# Editing a minibinder against an Algoriphagus PIN domain-containing protein

The target was a PIN domain-containing protein from Algoriphagus.

Target sequence: MVKIFLDTNVVIDLLGKRQPFFEDAKKFLILAQNGLARLFIAECSLGNLFYLAFEVYKIPQLEFSMHEFISICEIASSGKKVISQSLNSEFKDKEDGLQYYTALDNKMDFLITRDKKDFKYGYGKMPVLSPVEFFA

Starting binder sequence: NPLTPKGKIWKRQLDEAAERGGPPAVRRAFNRALDAAESKDEGREILEIFAVVDREALERANQ

Backbone model:
Amino acid sequence: MVKIFLDTNVVIDLLGKRQPFFEDAKKFLILAQNGLARLFIAECSLGNLFYLAFEVYKIPQLEFSMHEFISICEIASSGKKVISQSLNSEFKDKEDGLQYYTALDNKMDFLITRDKKDFKYGYGKMPVLSPVEFFA
Amino acid sequence: NPLTPKGKIWKRQLDEAAERGGPPAVRRAFNRALDAAESKDEGREILEIFAVVDREALERANQ
């Protein structure tokens, strides 16, 4: 089954129903709910996800939305290797590097992000698409 | 894994799209096939074919 990795900002779009981005992002949930694909987020991103969702964006009814999301989405784990890969990479944002190498280490078929430029330094090892490009 | 008879047709369609129009054409062909899928098993196979074709295109660009 195809493995699709969602970056933190796509997850925030889903949790916050942020228009217009929500419309294509929600289609990933539909794929997973129908058993067509498996969705993943990085374990190392959960702290940042919680901070952004609860403290920065203050998403209403987030406890409910988070429970629903986690019932559909799986968690991709990484170890010291991913930390070293990100630190030694050309990624300017080392958090983006952590996500990229977590996805790569877990053999994801796609990484989904609205900000492809942020992942250009990992270019060529794994397909990186926006939700709009995936659902064109 | 071996493709179903329909899977062979989808693979050919996506490969031909890659040759004519690159990644944007492949993504359009993938979405047309997915929208027309008659079952969850077909949808699953179409998605797997898309992942293969898109990865192959990426690998060629990096050679």

Every structure and effect on binding described here was predicted by computation rather than measured.

## Round 1: F50W

With F50W, the predicted interface was far less stable than that of the starting design, the first parent. Phe50, on binder helix 3, had rested against target Phe110 and Phe134, whereas the tryptophan variant could not be placed reliably on the target. The larger ring may not have fitted between these aromatic side chains. Phe50 was kept.

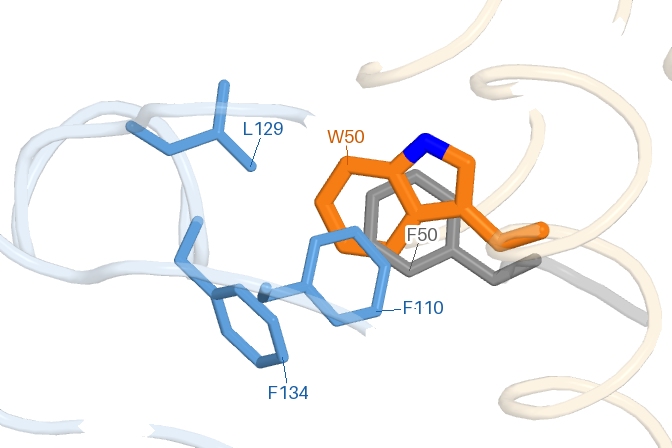
F50W beside target Phe110, Leu129 and Phe134, with the old side chain gray, the new one orange and target residues blue. Dashes in these pictures mark polar contacts in a single prediction; the text counts only contacts that most of the models share.

## Round 2: A51L

With A51L, the binder was predicted to bind the target far less tightly. Ala51, on binder helix 3, had sat against target Asp109 and Phe110, and no dependable binding geometry emerged with leucine. The helix probably passed too close to the target here to allow a long side chain, and alanine stayed.

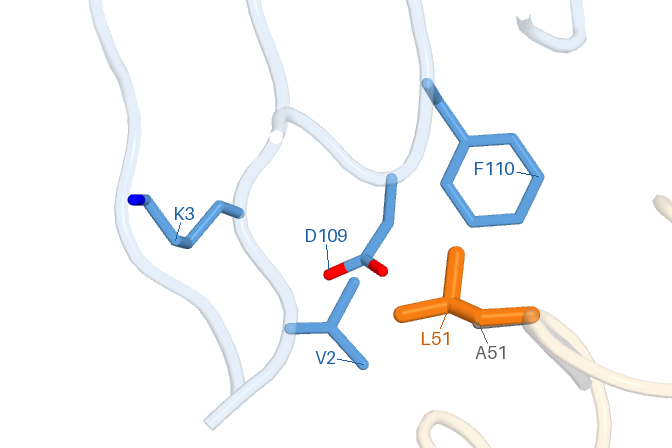
A51L laid onto the parent's pose, near target Val2, Lys3, Asp109 and Phe110.

## Round 3: D54N

The binding prediction for D54N was a gain, and this variant became the parent. Asp54, on binder helix 3, had lain against target Phe110, while asparagine only grazed Phe110 and Pro127. Removing a charge beside these nonpolar residues may have lowered the cost of shedding water.

Elsewhere, binder Arg27 traded its salt bridge with target Glu133 for a hydrogen bond to that residue's backbone, and no longer sat near the like charge of target Lys116. Binder Asn31 went from hydrogen bonding with target Ala136 to simply resting against it.

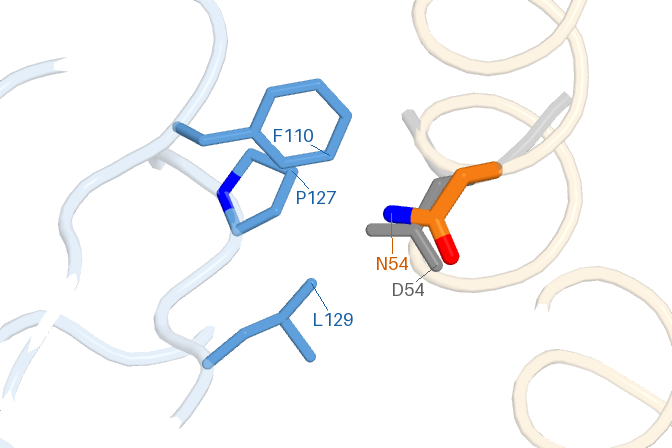
D54N with target Phe110, Pro127 and Leu129.

## Round 4: K40M and N54F

Relative to the parent, K40M and N54F together weakened the predicted association. On binder helix 3, Met40 met target Asn34 and Leu36 as lysine had, and Phe54 replaced asparagine's light touch with packing against target Pro127 and Leu129. However, binder Arg27 and Leu47 lost contact with target Leu129 and Ala37, respectively, and binder Asn31 lost its hydrogen bond to the target's Phe134 backbone. Neither edit could be blamed alone, and both were dropped.

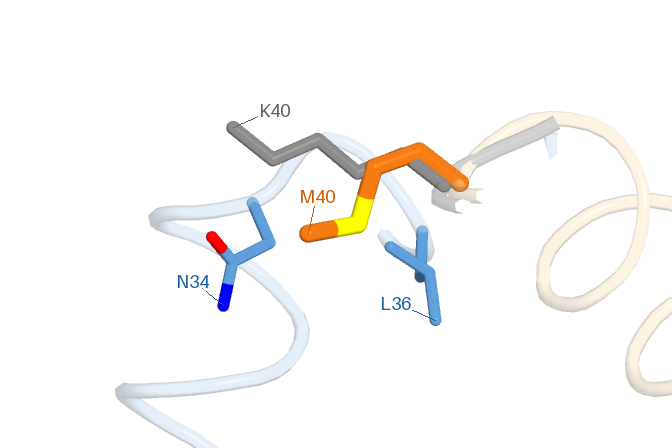
K40M next to target Asn34 and Leu36.

## Round 5: F30Q and E48I

After F30Q and E48I, the modelled interface was much less stable. Phe30, on binder helix 2, had contacted target Phe134, and Glu48, on helix 3, had contacted target Val2. The variant found no convincing position on the target. Giving up an aromatic contact was one plausible cause, though the edits' effects could not be separated. Neither was kept.

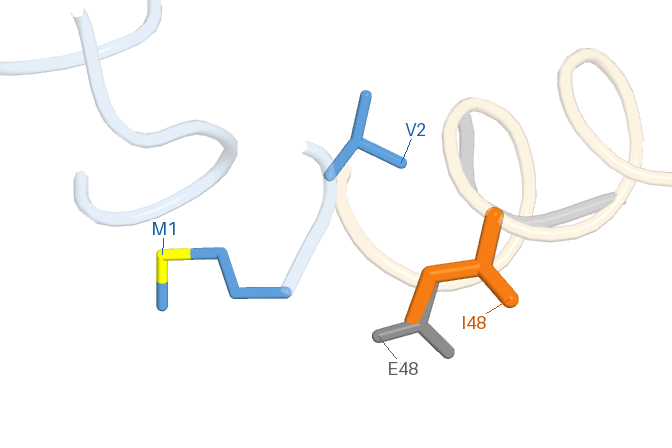
E48I laid onto the parent's pose, beside target Met1 and Val2.

## Round 6: R44A

With R44A, the binder was expected to hold the target far less tightly. Arg44, on binder helix 3, had hydrogen bonded to the backbone of target Gly35 and leaned on Leu36 in the same loop. Alanine lost the bond and only brushed Leu36, suggesting that this loop called for a long side chain with a hydrogen bond donor. Arginine stayed.

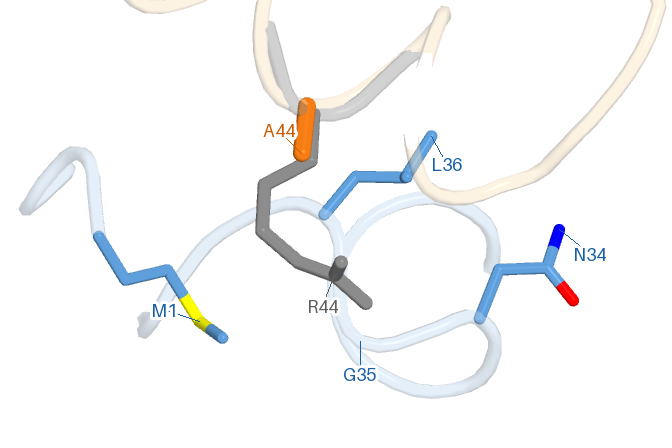
R44A with target Met1, Asn34, Gly35 and Leu36.

## Round 7: A51V

The computed result for A51V was a large loss of binding. Valine kept alanine's contacts with target Asp109 and Phe110 and also reached Val2. Yet binder Leu47 lost contact with target Ala37, and binder Arg55 lost its hydrogen bond to the backbone of target Lys125. Together with A51L, this suggested that added bulk here disturbed the seating of helix 3. The edit was discarded.

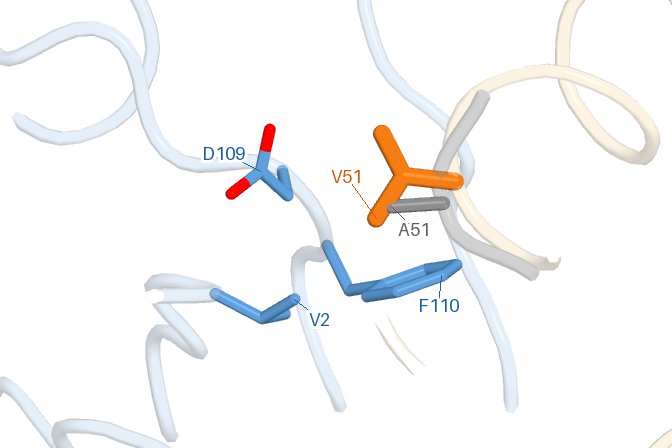
A51V among target Val2, Asp109 and Phe110.

## Round 8: R27T and L58Q

Compared with the parent, R27T and L58Q strengthened the predicted association, and both were carried forward. On binder helix 2, Arg27 had contacted target Leu129 and Glu133 and bonded to the Glu133 backbone; threonine instead settled against target Phe134. On helix 3, Leu58 had rested on target Pro127, whereas glutamine only skimmed target Leu129.

Binder Arg28 gained packing against target Ala136, binder Asn31 exchanged its own packing there for a backbone hydrogen bond, and binder Asn54 closed onto target Phe110. A better overall fit may have explained the gain, but neither edit was tested alone.

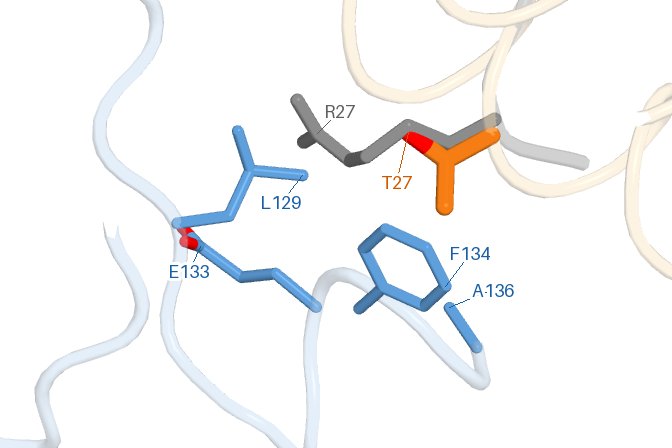
R27T with target Leu129, Glu133, Phe134 and Ala136.

## Round 9: P24S

After P24S, the predicted interface was about as stable as before. Neither proline nor serine at this position on binder helix 2 made lasting contact with the target, which probably explained the indifference. The parent was unchanged.

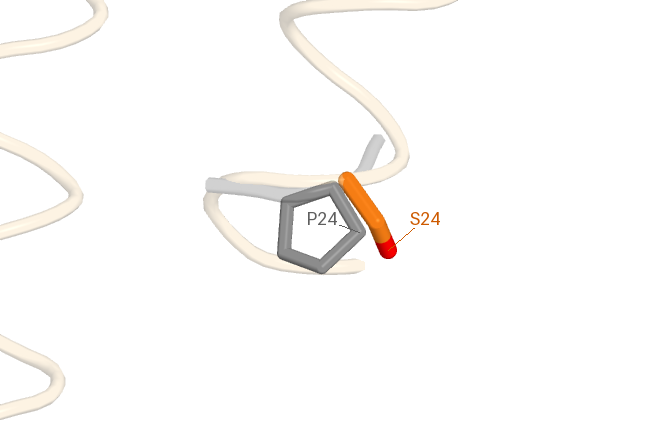
P24S, with no target residue close enough to be drawn.

## Round 10: E48D

With E48D, the modelled binder bound less tightly. Glu48, on binder helix 3, had lain against target Val2, while aspartate made only glancing contact with Met1 and Val2. The charge was the same but the side chain was a carbon shorter, so reach toward the target's N-terminus seemed to matter. Glutamate was retained.

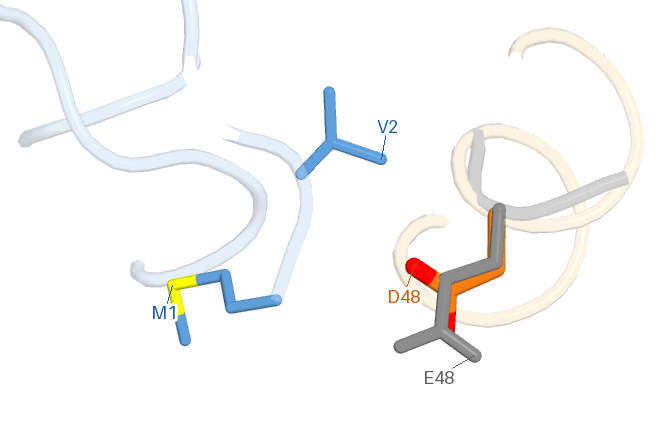
E48D beside target Met1 and Val2.

## Round 11: F30L

The binding prediction for F30L was a large loss. Binder Phe30 had packed against target Phe134, and the leucine variant gave no trustworthy complex. Since leucine is also hydrophobic, the size or flat face of the ring was probably important. Phe30 stayed.

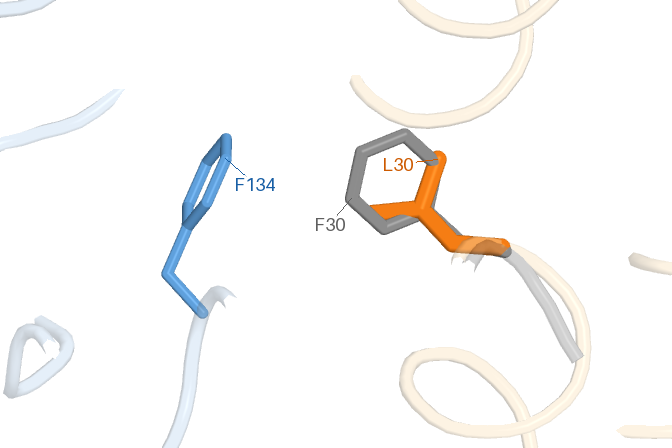
F30L next to target Phe134.

## Round 12: E59R

Relative to the parent, E59R left the computed association about the same. Glu59, late in binder helix 3, had scarcely reached target Gly124, and arginine formed no persistent contact. Charge seemed to matter little at this edge of the interface, and the edit was not adopted.

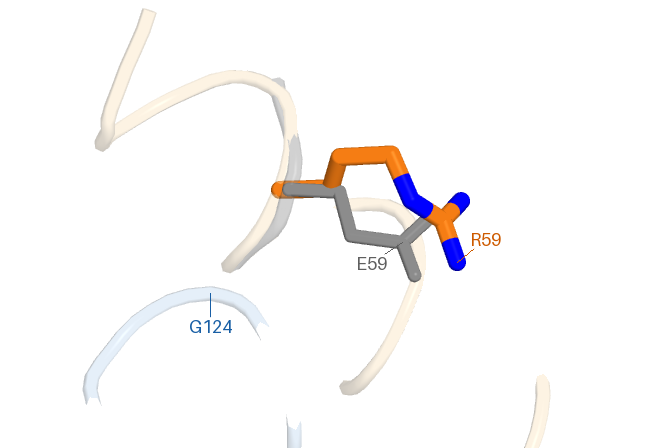
E59R near target Gly124.

## Round 13: R44S

The interface after R44S was predicted to be far less stable. Binder Arg44 had covered target Gly35 and Leu36 and bonded to the Gly35 backbone, but serine kept only a faint contact with Leu36. Binder Arg28 also parted from target Ala136. Serine can donate a hydrogen bond but, like alanine, was apparently too short for this site. Arginine was kept.

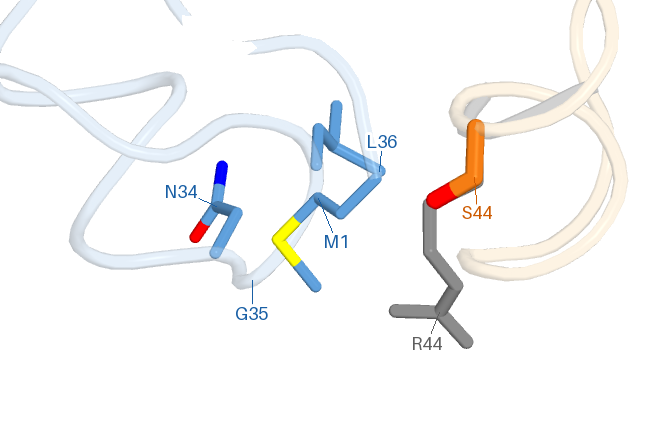
R44S with target Met1, Asn34, Gly35 and Leu36.

## Round 14: L47V

With L47V, the binder was predicted to bind much less tightly. Leu47, on binder helix 3, had spanned target Val2, Leu36 and Phe134, whereas valine reached only Val2. Binder Arg28, Lys40 and Arg44 also lost packing against target Ala136, Leu36 and Gly35, respectively. The shorter side chain probably left this hydrophobic patch underfilled, and the edit was dropped.

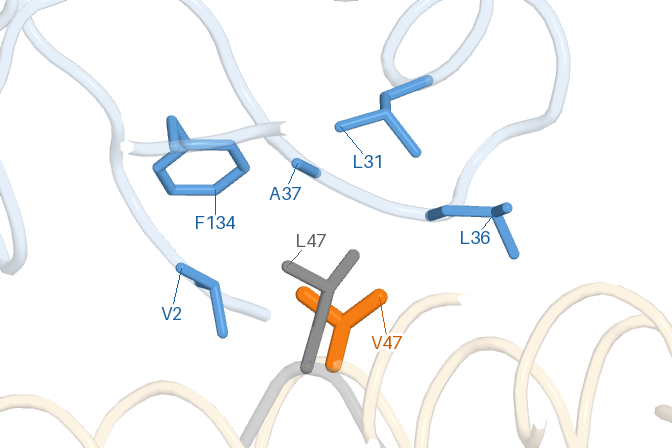
L47V among target Val2, Leu31, Leu36, Ala37 and Phe134.

## Round 15: K40Y

For K40Y, the computed outcome was a large loss of binding. Lys40, early in binder helix 3, had lain along target Asn34 and Leu36. The tyrosine variant could not be positioned with confidence, so a poor fit of the rigid ring remained a conjecture. Lysine stayed.

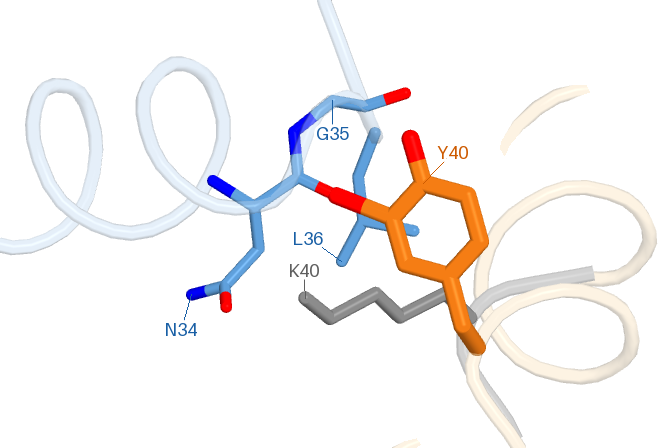
K40Y beside target Asn34, Gly35 and Leu36.

## Round 16: N31M and L47M

Against the parent, N31M and L47M greatly weakened the predicted association. Asn31, on binder helix 2, had hydrogen bonded to the backbone of target Phe134 and Ala136 and touched Phe135, while binder Leu47 had contacted target Val2, Leu36 and Phe134. No reliable arrangement emerged for the variant. Methionine could not have reproduced the amide's bonds, but either edit might have been responsible, and both were dropped.

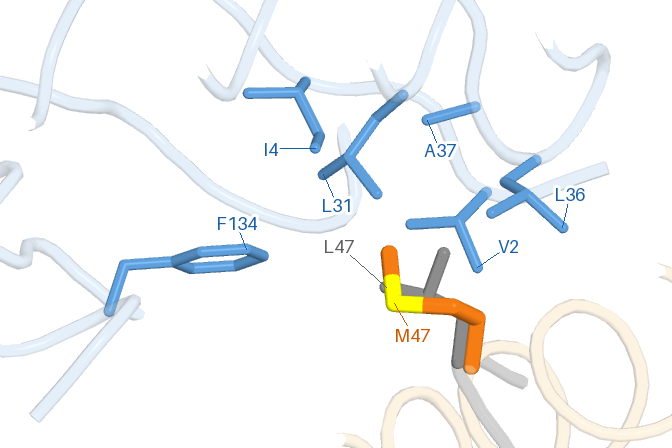
L47M with target Val2, Ile4, Leu31, Leu36, Ala37 and Phe134.

## Round 17: K40L

After K40L, the modelled interface was far less stable. Leucine met target Asn34 and Leu36 as lysine had, so its own contacts did not explain the result. Elsewhere, binder Arg28, Arg44 and Leu47 lost packing against target Ala136, Gly35 and Val2, respectively. Lysine's flexible stem and charged tip may have suited this site better than any of the uncharged replacements, and it was retained.

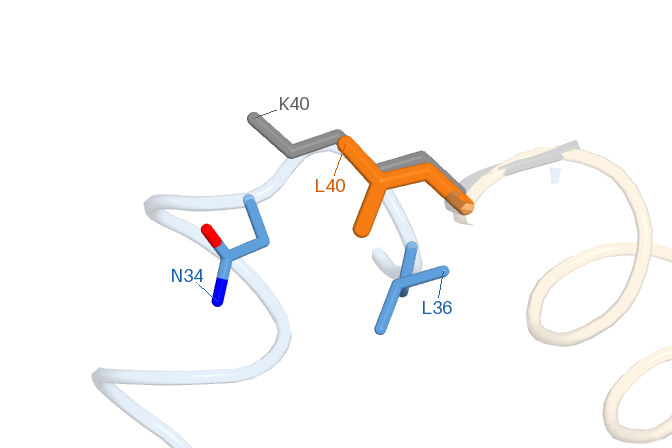
K40L next to target Asn34 and Leu36.

## Round 18: N54Y

With N54Y, the binder was predicted to bind more tightly, and the variant became the parent. Binder Asn54 had packed only against target Phe110; tyrosine extended across Phe110, Pro127 and Leu129, although binder Arg28 lost contact with target Ala136. The ring probably covered this nonpolar surface more fully. That cast suspicion on K40M in round 4, though both the ring and the parent had differed there.

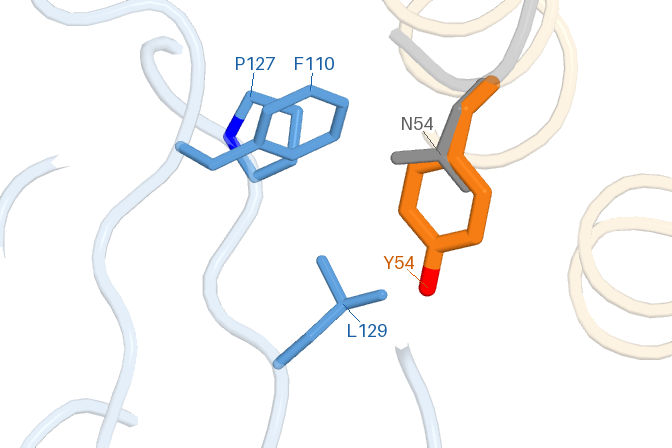
N54Y with target Phe110, Pro127 and Leu129.

## Round 19: T27H and N31Y

The binding prediction for T27H with N31Y was a large loss. On binder helix 2, Thr27 had rested on target Phe134, and Asn31 had touched Phe135 and bonded to the Phe134 and Ala136 backbone. The variant had no well-defined placement. Crowding or lost hydrogen bonds were plausible causes, but neither edit was isolated. The parent stood.

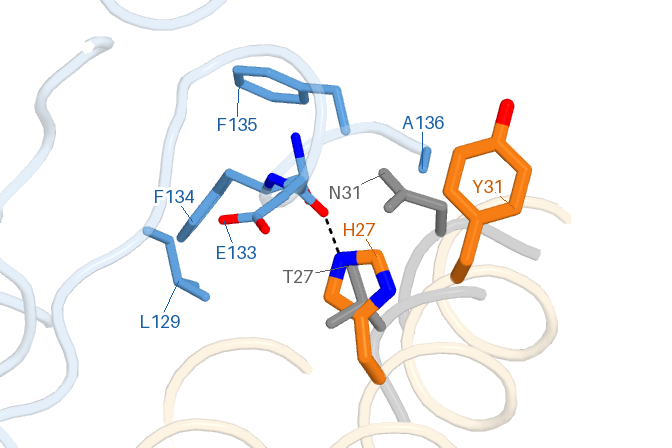
T27H and N31Y near target Leu129, Glu133, Phe134, Phe135 and Ala136.

## The final design

The best design came from round 18. It carried R27T, L58Q and D54Y (by way of asparagine), and was predicted to bind far better than the starting design, with a confidently modelled interface.

Final binder sequence: NPLTPKGKIWKRQLDEAAERGGPPAVTRAFNRALDAAESKDEGREILEIFAVVYREAQERANQ

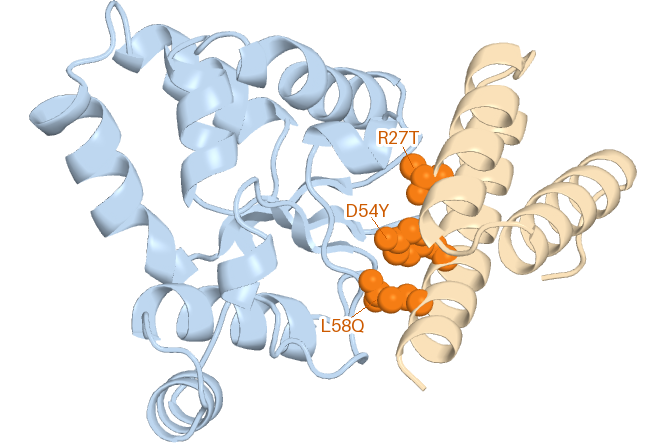
The whole final complex, with the target pale blue, the binder pale orange and side chains that differ from the start as orange spheres.

## What this target wants from a binder

The predictions favored a closely fitted nonpolar face on binder helix 3: leucine at 47 against target Val2 and Leu36, phenylalanine at 50 against Phe110 and Phe134, a small alanine at 51 against Asp109 and Phe110, and tyrosine at 54 across Phe110, Pro127 and Leu129. From helix 2, binder Phe30 and Thr27 also met target Phe134, although threonine's benefit was seen only alongside L58Q.

Around that core, the favored design used polar side chains to hydrogen bond with the target's backbone. Binder Asn31 reached target Phe134 and Ala136, Arg44 reached Gly35, Glu48 reached Met1, and the unedited Arg55 reached Lys125. Lysine was preferred at binder position 40, while the edits at 24 and 59 made little difference.

The predictions argued against enlarging binder residues 50 or 51, shortening 44, 47 or 48, removing the ring at 30, leaving aspartate at 54, or putting a hydrophobic residue at 40. Replacing Asn31 also fared badly, though only paired edits tested it. Even on this largely nonpolar site, they favored matching size and reach over simply adding hydrophobic bulk.